Designing a nanobody against ribosome-binding factor A

Target, ribosome-binding factor A from Bacteroidota: MESLRQRKVSRLIQKELSIIFQKQSLGLFGVKFISITIVRVSQDLSVAKVYLSFIDSIENKKDLLIKINKSNSKIRNLLSRNVRSSLKKIPELRFFIDDSFDYYKKINSLLSKNEK

Starting nanobody, numbered sequentially along its chain: QVQLVESGGGLVQPGGSLRLSCAASGSTFSDYDMGWYRQAPGKQRELVAHINSYGFPYYADSVKGRFTISRDNAKNTVYLQMNSLKPEDTAVYYCNELRFVLSDDDRVIPLPGDSWGQGTQVTVSS

A model of the two together, with the target as the first chain:
């Protein structure tokens, strides 16, 4: 179970990365729409897993992820500027593909039995 | 906690239009993704459209090009403009928060908020 601090940091990173992708995605990657669906931060706040959903017409999601990973230091630097007043240490970013919307096309809303 | 009030439903003919509204209270609306869901009689509730906190929309294939989701964070309100309505769009429409969680095997799962409003009925009939 995530701590309150992990949840707050995760939401902050998701918010600020969403702004960064909104402004930079077309210029950096040639793609209009990259959505961040979840950010999960490690207990020691050193690593953030960032899950990316790509809205339709992306021919090769793996190639796009490679481009995003090559820009990791640029993205992290932009994130650092945006959160400097709130975080002293910026976690390492790790990007992953989220395929949940492809799955959701076939399935109703999902109920999860998350342990409390 | 969070209260959600849907409105704007009604009876329309095929090809008609409706605009749905969702007023949210008692929460930090601007921090959450919001979704419109629908439930036809005898069917499971399904996500129709979703909009993240920064205004990026997503649409189910069945409504893409016909429906438009938008949000006004200052008014804590989400809208669904429905054009070119078809009989298969007949359902009770609900709004809710949309959260994403990781399953035990690191799969991203979309999850609605804990409570639902009463919804608003949309009926498309000749």
């Amino acid at each position: 179970m995530e701590s309150l601090r992990q949840r707050k940091v995760s939401r902050l990173i998701q918010k600020e990365l969403s702004i960064i992708f909104q402004k930079q995605s077309l210029g950096l990657f040639g793609v209009k729409f990259i959505s961040i669906t979840i950010v999960r931060v490690s207990q020691d706040l050193s690593v953030a897993k960032v899950y990316l959903s790509f809205i339709d017409s992306i021919e090769n999601k793996k190639d796009l992820l490679i481009k995003i990973n090559k820009s990791n230091s640029k993205i992290r630097n932009l994130l650092s500027r945006n959160v400097r007043s709130s975080l002293k240490k910026i976690p390492e970013l790790r990007f992953f593909i989220d395929d949940s919307f492809d799955y959701y096309k076939k399935i109703n809303s999902l109920l999860s039995k998350n342990e409390k | 906690q969070v209260q959600l009030v849907e409105s704007g439903g009604g009876l329309v003919q095929p090809g008609g239009s409706l605009r749905l509204s969702c007023a949210a209270s008692g929460s930090t609306f601007s921090d959450y993704d919001m979704g419109w869901y629908r439930q036809a009689p005898g069917k499971q509730r399904e996500l129709v459209a979703h909009i993240n906190s920064y205004g990026f929309p997503y649409y189910a294939d069945s409504v893409k090009g016909r429906f438009t989701i938008s949000r006004d964070n200052a008014k804590n309100t989400v809208y669904l403009q429905m054009n070119s309505l078809k009989p298969e769009d007949t359902a009770v429409y609900y709004c809710n928060e949309l959260r994403f969680v990781l399953s035990d095997d690191d799969r991203v799962i979309p999850l609605p908020g804990d409570s639902w409003g009463q919804g608003t009925q949309v009926t498309v009939s000749s």

Every structure and binding outcome here comes from a computed prediction, not a measurement.

1. Q: Would the binder bind better or worse after L98E? A: Worse, by prediction, so the starting design remains the incumbent, the best so far. Binder L98, in the CDR3 loop, has no steady target contact, and the variant cannot be placed reliably on the target. A charge may be unwelcome here, but the contacts do not explain the loss.

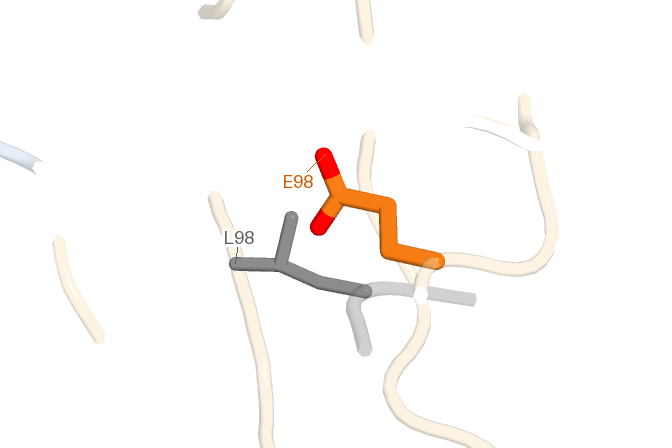
L98E, with the old side chain gray and the new one orange; target residues, blue elsewhere, are too distant to be drawn. Dashes in these pictures mark polar contacts in a single prediction; some don't hold up in repeat predictions, and the text doesn't count them.

2. Q: If we swap in F100Y, does the binder hold onto the target any differently? A: Not really; the predicted hold is the same, and F100 stays. This CDR3 ring rests against target T37 and F101. Tyrosine keeps both and adds target I38, suggesting that the site has room for a hydroxyl but gains little from it.

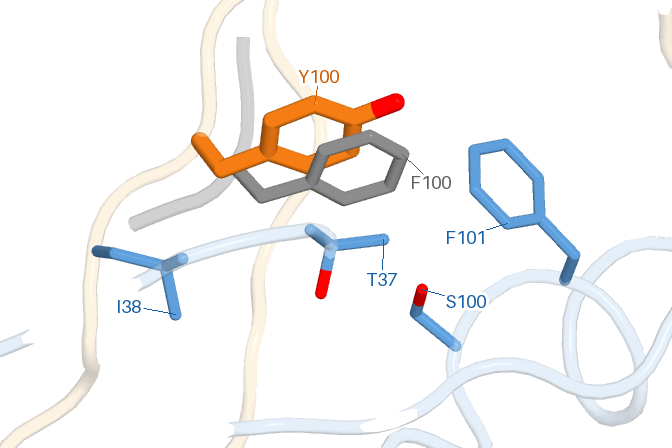
F100Y beside target T37, I38, S100 and F101.

3. Q: If we make L102P/I109F, do we lose affinity? A: Yes, predicted affinity falls, and both CDR3 swaps are dropped. Binder L102 sits against target I38, R40 and Y51, while binder I109 has no lasting partner. The variant has no dependable pose. Proline could remove that packing and bend the loop, though the bulkier F109 may share the blame.

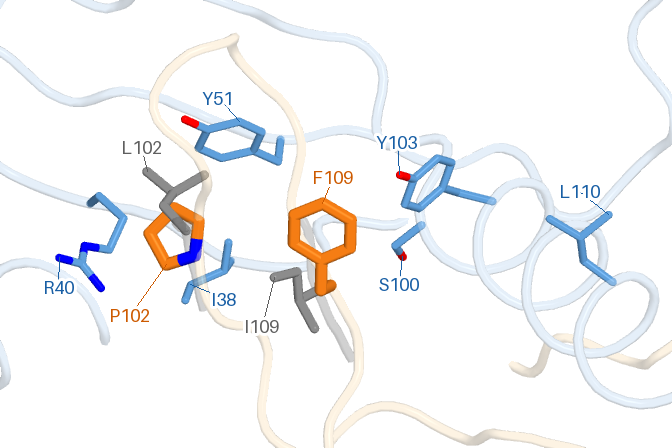
L102P/I109F with target I38, R40, Y51, S100, Y103 and L110.

4. Q: The V101A design and the incumbent bind about equally: true or false? A: True, as modelled, and V101 stays. Either side chain at this CDR3 position only grazes target I38, which may be why trimming it matters little. Elsewhere, binder L47 gains contact with target F101, and binder L102 loses target R40.

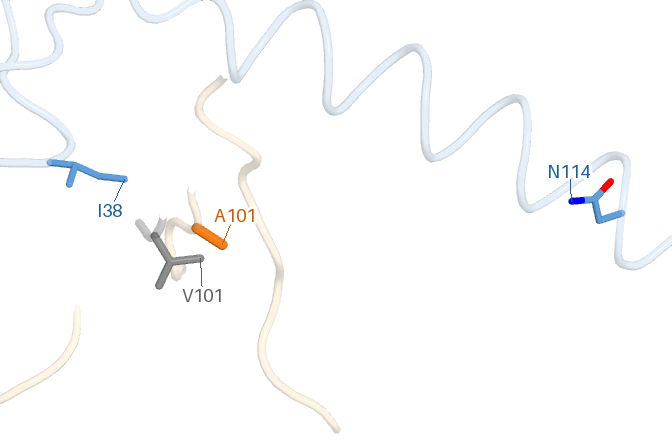
V101A near target I38 and N114.

5. Q: Following Y58M, how does the binder compare with the incumbent? A: It is predicted to bind comparably, so Y58 stays. This CDR2 tyrosine lies against target F101, whereas flexible methionine, in a shifted pose, also reaches target S35, S53, F54 and I55. Salt bridges from binder D61 to target K105 and from binder K64 to target D56 disappear, so gains and losses may cancel.

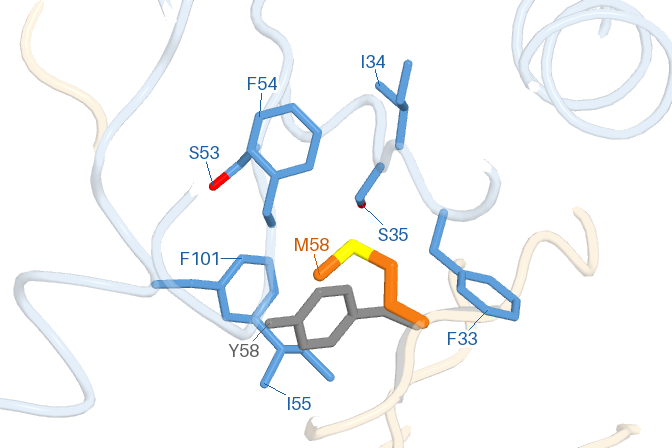
Y58M, with the old binder laid onto the new pose, among target F33, S35, S53, F54, I55 and F101.

6. Q: Would the binder bind better or worse after F56I/P112V? A: Better, by prediction, and this design becomes the incumbent. In CDR2, F56 touches target Q22 and F33, while I56 touches target S18 and Q22. In CDR3, P112 has no steady partner, while V112 meets the ring of target Y104. The pose shifts, and binder framework Y37 gains packing and a hydrogen bond with that same tyrosine, though binder D61 loses its salt bridge. Enclosing the ring plausibly helps, but neither swap can be credited alone.

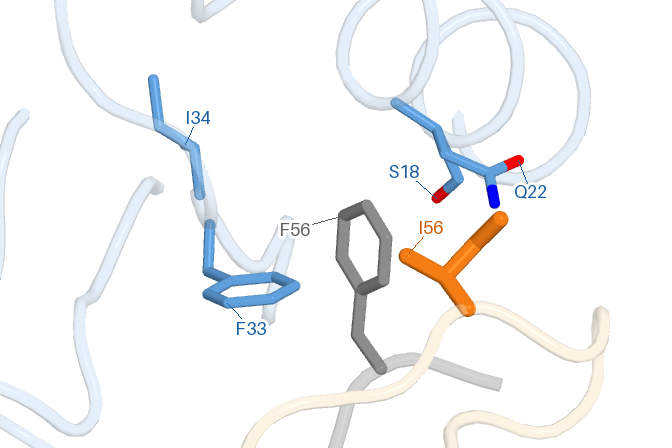
F56I beside target S18, Q22, F33 and I34.

7. Q: If we swap in L102Y/V108I, does the binder hold on any differently? A: Yes, its predicted hold is far weaker, and the incumbent stands. Both original CDR3 residues press against target I38 and Y51, with L102 also reaching target R40, and V108 reaching target D98 and S100. No trustworthy pose emerges for the variant. Both replacements are larger, so crowding by either is a reasonable guess.

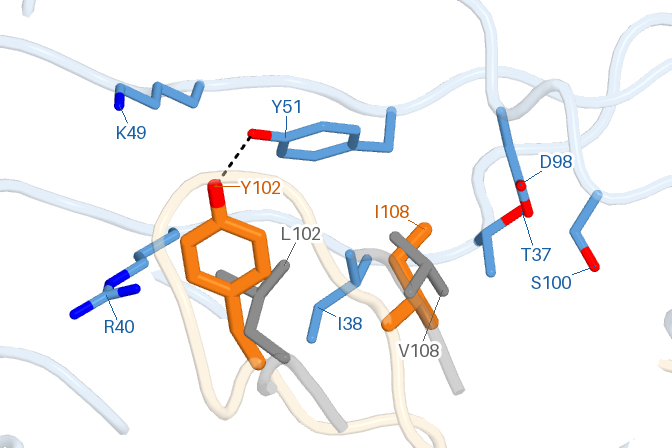
L102Y/V108I with target I38, R40, Y51, D98 and S100.

8. Q: If we make S53K, do we lose affinity? A: No, we gain predicted affinity, and K53 is carried forward. Serine at this CDR2 position makes no steady contact, and the longer lysine just brushes target Q14. Binder D61 gains a backbone hydrogen bond to target D56, while binder Y37 and Y58 each lose a hydrogen bond and binder H50 leaves target F101. These mixed changes do not clearly explain the gain.

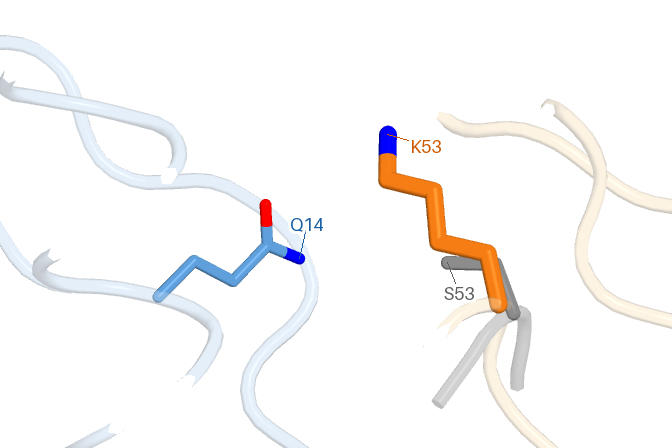
S53K near target Q14.

9. Q: Following Y54F, how does the binder compare with the incumbent? A: It is predicted to bind better, and F54 is kept. In CDR2, Y54 lies against target Q14 and K15 and hydrogen-bonds to the backbone of target R11. Phenylalanine gives up that bond and packs against all three. The carbon stretches of these long helix side chains seem to suit a plain ring, perhaps because the hydroxyl's bond does not repay the cost of leaving water.

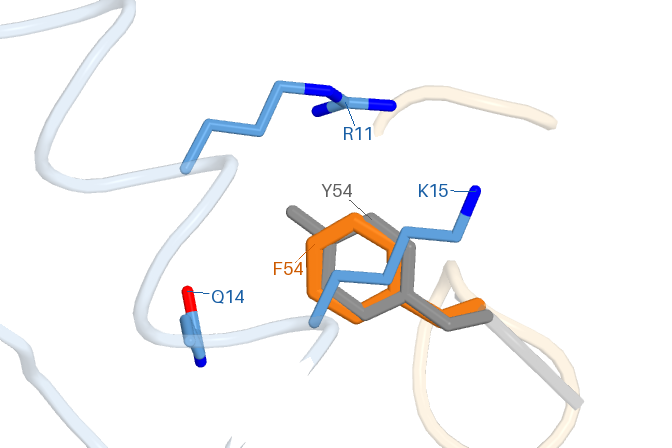
Y54F beside target R11, Q14 and K15.

10. Q: Would the binder bind better or worse after P57D/G113P? A: Better, as computed, and both swaps join the incumbent. In CDR2, P57 only skims target Q22 and F33, whereas D57 hydrogen-bonds to Q22 through backbone and side chain. In CDR3, G113 has no steady contact, while P113 lightly touches target L111 and may stiffen the loop. Some packing is lost elsewhere, but binder D31 gains a salt bridge to target R11, binder K53 a hydrogen bond to target Q14, and binder I56 contact with target F33. The new polar bonds may help, though each swap's share is unknown.

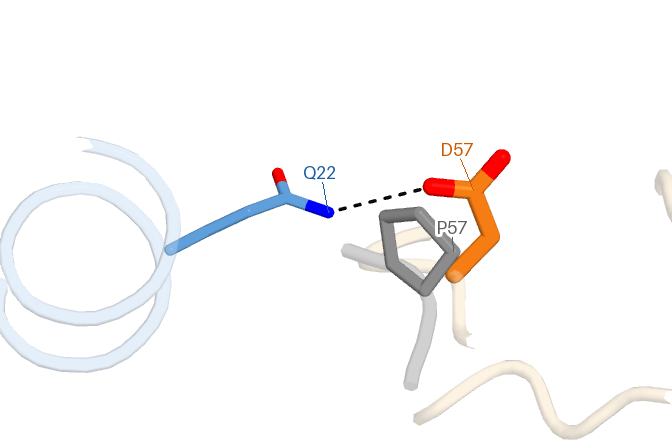
P57D beside target Q22.

11. Q: If we swap in E97D/D106S, does the binder hold on any differently? A: Yes, it loses much of its predicted hold, and neither CDR3 swap is kept. Binder E97 only grazes target Y104, but binder D106 forms a salt bridge with K49 on a target strand. Serine cannot supply that charge, which is a plausible cause. With paired swaps and no reliable pose, however, E97D cannot be cleared.

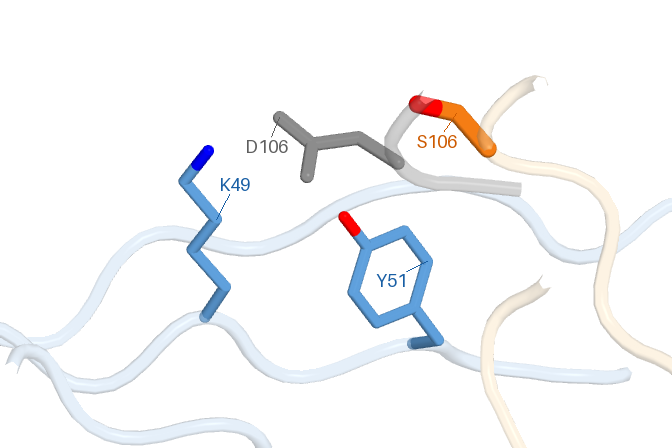
D106S near target K49 and Y51.

12. Q: If we make F54Y/L98V, do we lose affinity? A: Yes, predicted affinity falls, and the incumbent stays. Binder Y54 keeps target Q14 and K15 but loses the packing against target R11. Binder L98 by now touches target F101 and Y104, and the shorter valine reaches only Y104. Binder K53 also loses its bond to target Q14, and binder I56 leaves target F33. Design 9 suggests that the tyrosine contributes, and the valine may too.

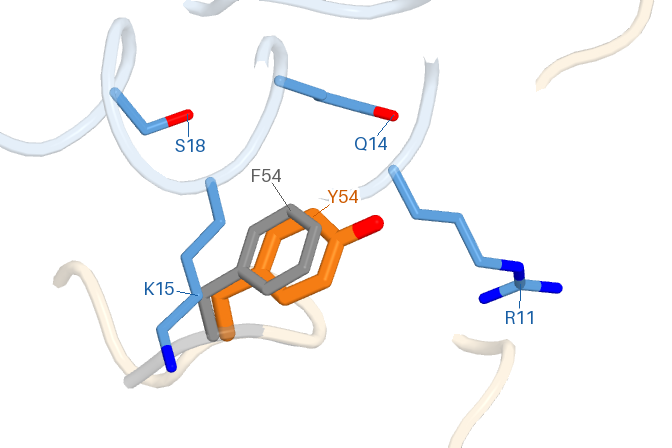
F54Y with target R11, Q14, K15 and S18.

13. Q: The Y59Q design and the incumbent bind about equally: true or false? A: True, by prediction, so Y59 stays. This CDR2 tyrosine has no steady partner, while Q59 makes a backbone hydrogen bond to target K32. Binder Q44 gains a bond to target S109, and binder K53 loses its bond to target Q14. New hydrogen bonds often just replace bonds to water, which may be the case here.

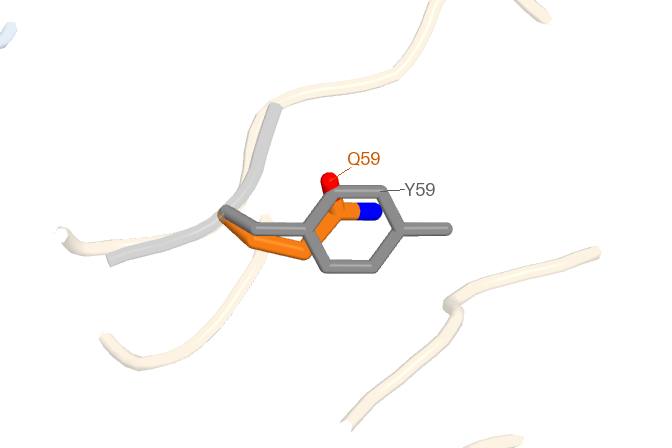
Y59Q, with no target residue near enough to draw.

14. Q: Following I56Q, how does the binder compare with the incumbent? A: It is predicted to bind far worse, and I56 stays. This CDR2 isoleucine nestles among target S18, I19, Q22 and F33. Glutamine hydrogen-bonds to target S18 and the backbone of target I34, but packs only against S18. The pose shifts, and binder H50, K53 and Y58 lose contacts. This partly greasy patch appears to value nonpolar packing above added hydrogen bonds.

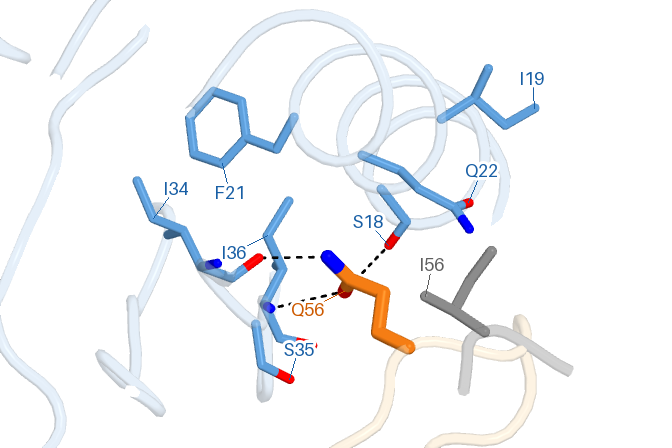
I56Q among target S18, I19, Q22 and I34.

15. Q: Would the binder bind better or worse after F54Y/N96S? A: Far worse, as modelled, so both swaps are discarded. Binder Y54 again loses the packing against target R11, and binder D31 loses its salt bridge to that arginine. In CDR3, N96 lightly touches target Y104 and N108, while S96 has no steady contact. The loss fits the earlier preference for F54, but its size suggests that N96S also costs something.

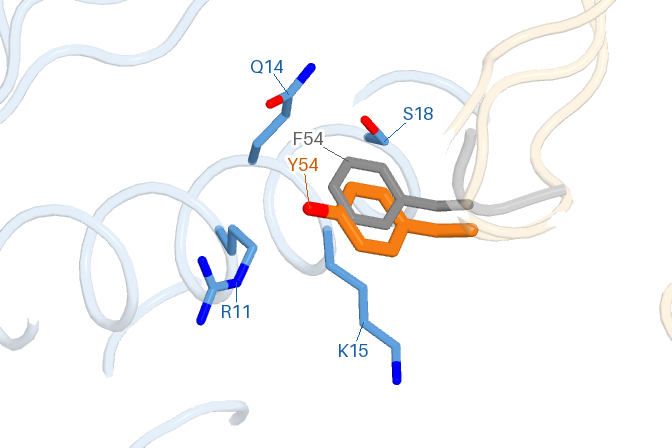
F54Y beside target R11, Q14, K15 and S18.

16. Q: If we swap Y58M into the present incumbent, does it hold on any differently? A: Yes, its predicted hold is far weaker, and Y58 stays. The ring now lies against target F33, I55 and D56 and hydrogen-bonds to D56. Methionine instead touches target F33, I34 and S35. Despite some gains elsewhere, binder D31 loses its salt bridge and binder Y37 its bond to target Y104. The same swap is neutral in design 5, so the tyrosine has probably acquired a role as the interface has changed.

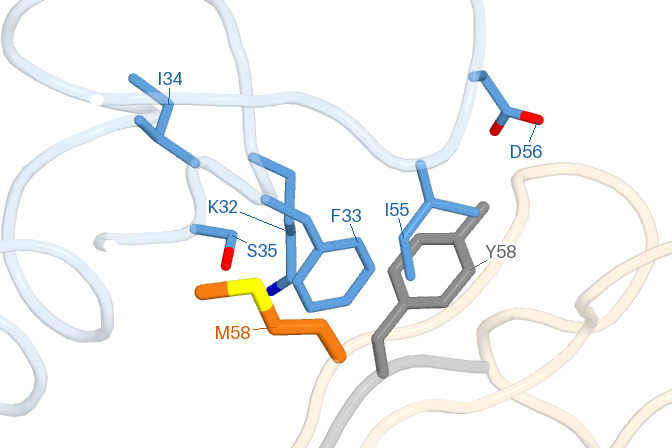
Y58M among target F33, I34, S35, I55 and D56.

17. Q: If we make R107N, do we lose affinity? A: Yes, predicted affinity falls, and R107 stays. This CDR3 arginine only skims target D99, and asparagine makes no steady contact. Attraction between the opposite charges may matter, but so light a contact leaves the explanation uncertain.

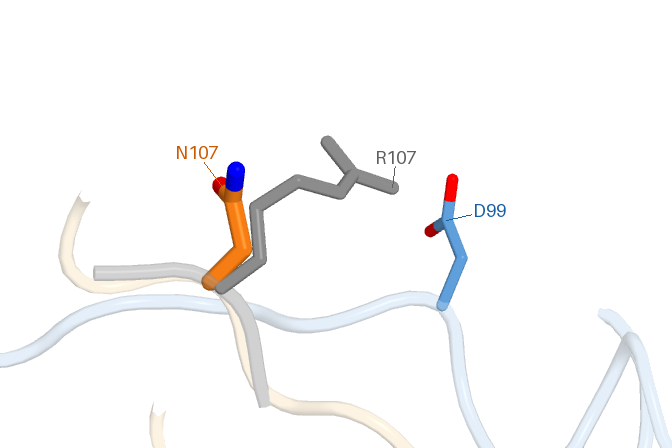
R107N near target D99.

The best overall is design 10, which carries S53K/Y54F/F56I/P57D/P112V/G113P. It is predicted to bind far better than the starting nanobody, with a confidently modelled interface.

Its sequence: QVQLVESGGGLVQPGGSLRLSCAASGSTFSDYDMGWYRQAPGKQRELVAHINKFGIDYYADSVKGRFTISRDNAKNTVYLQMNSLKPEDTAVYYCNELRFVLSDDDRVIPLVPDSWGQGTQVTVSS

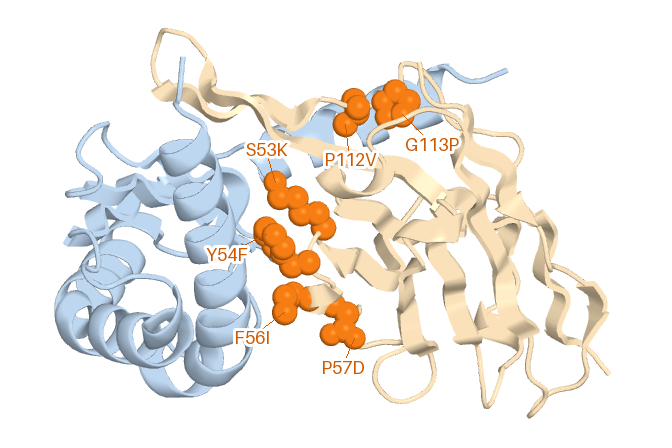
The whole final complex, with the target pale blue, the binder pale orange and side chains that differ from the start as orange spheres.

What does this target want from a binder? In CDR2, the predictions favor nonpolar packing edged by polar bonds. Binder F54 lays a plain ring against target R11, Q14 and K15, and binder I56 fits a branched hydrocarbon among target S18, I19, Q22 and F33. Binder Y58 supplies both a ring and a hydrogen bond to target D56. Around them, binder K53 bonds to target Q14, binder D57 to target Q22, and D31 in CDR1 pairs with target R11.

In CDR3, the predictions favor an aromatic ring at binder position 100, moderately sized L102 and V108 against target I38 and Y51, acidic D106 facing target K49, and arginine at 107. Binder L98, P110 and V112 join framework Y37 around target Y104. Several of these preferences rest on paired swaps and are correspondingly less certain.

The predictions disfavor tyrosine at binder position 54, glutamine at 56, glutamate at 98 and, in the final setting, methionine at 58. More tentatively, they argue against proline at 102, added bulk at 102 and 108, shorter side chains at 96 to 98, and removing the charge at 106. Where a swap at 54 or 56 trades nonpolar packing for a hydrogen bond, they favor keeping the packing.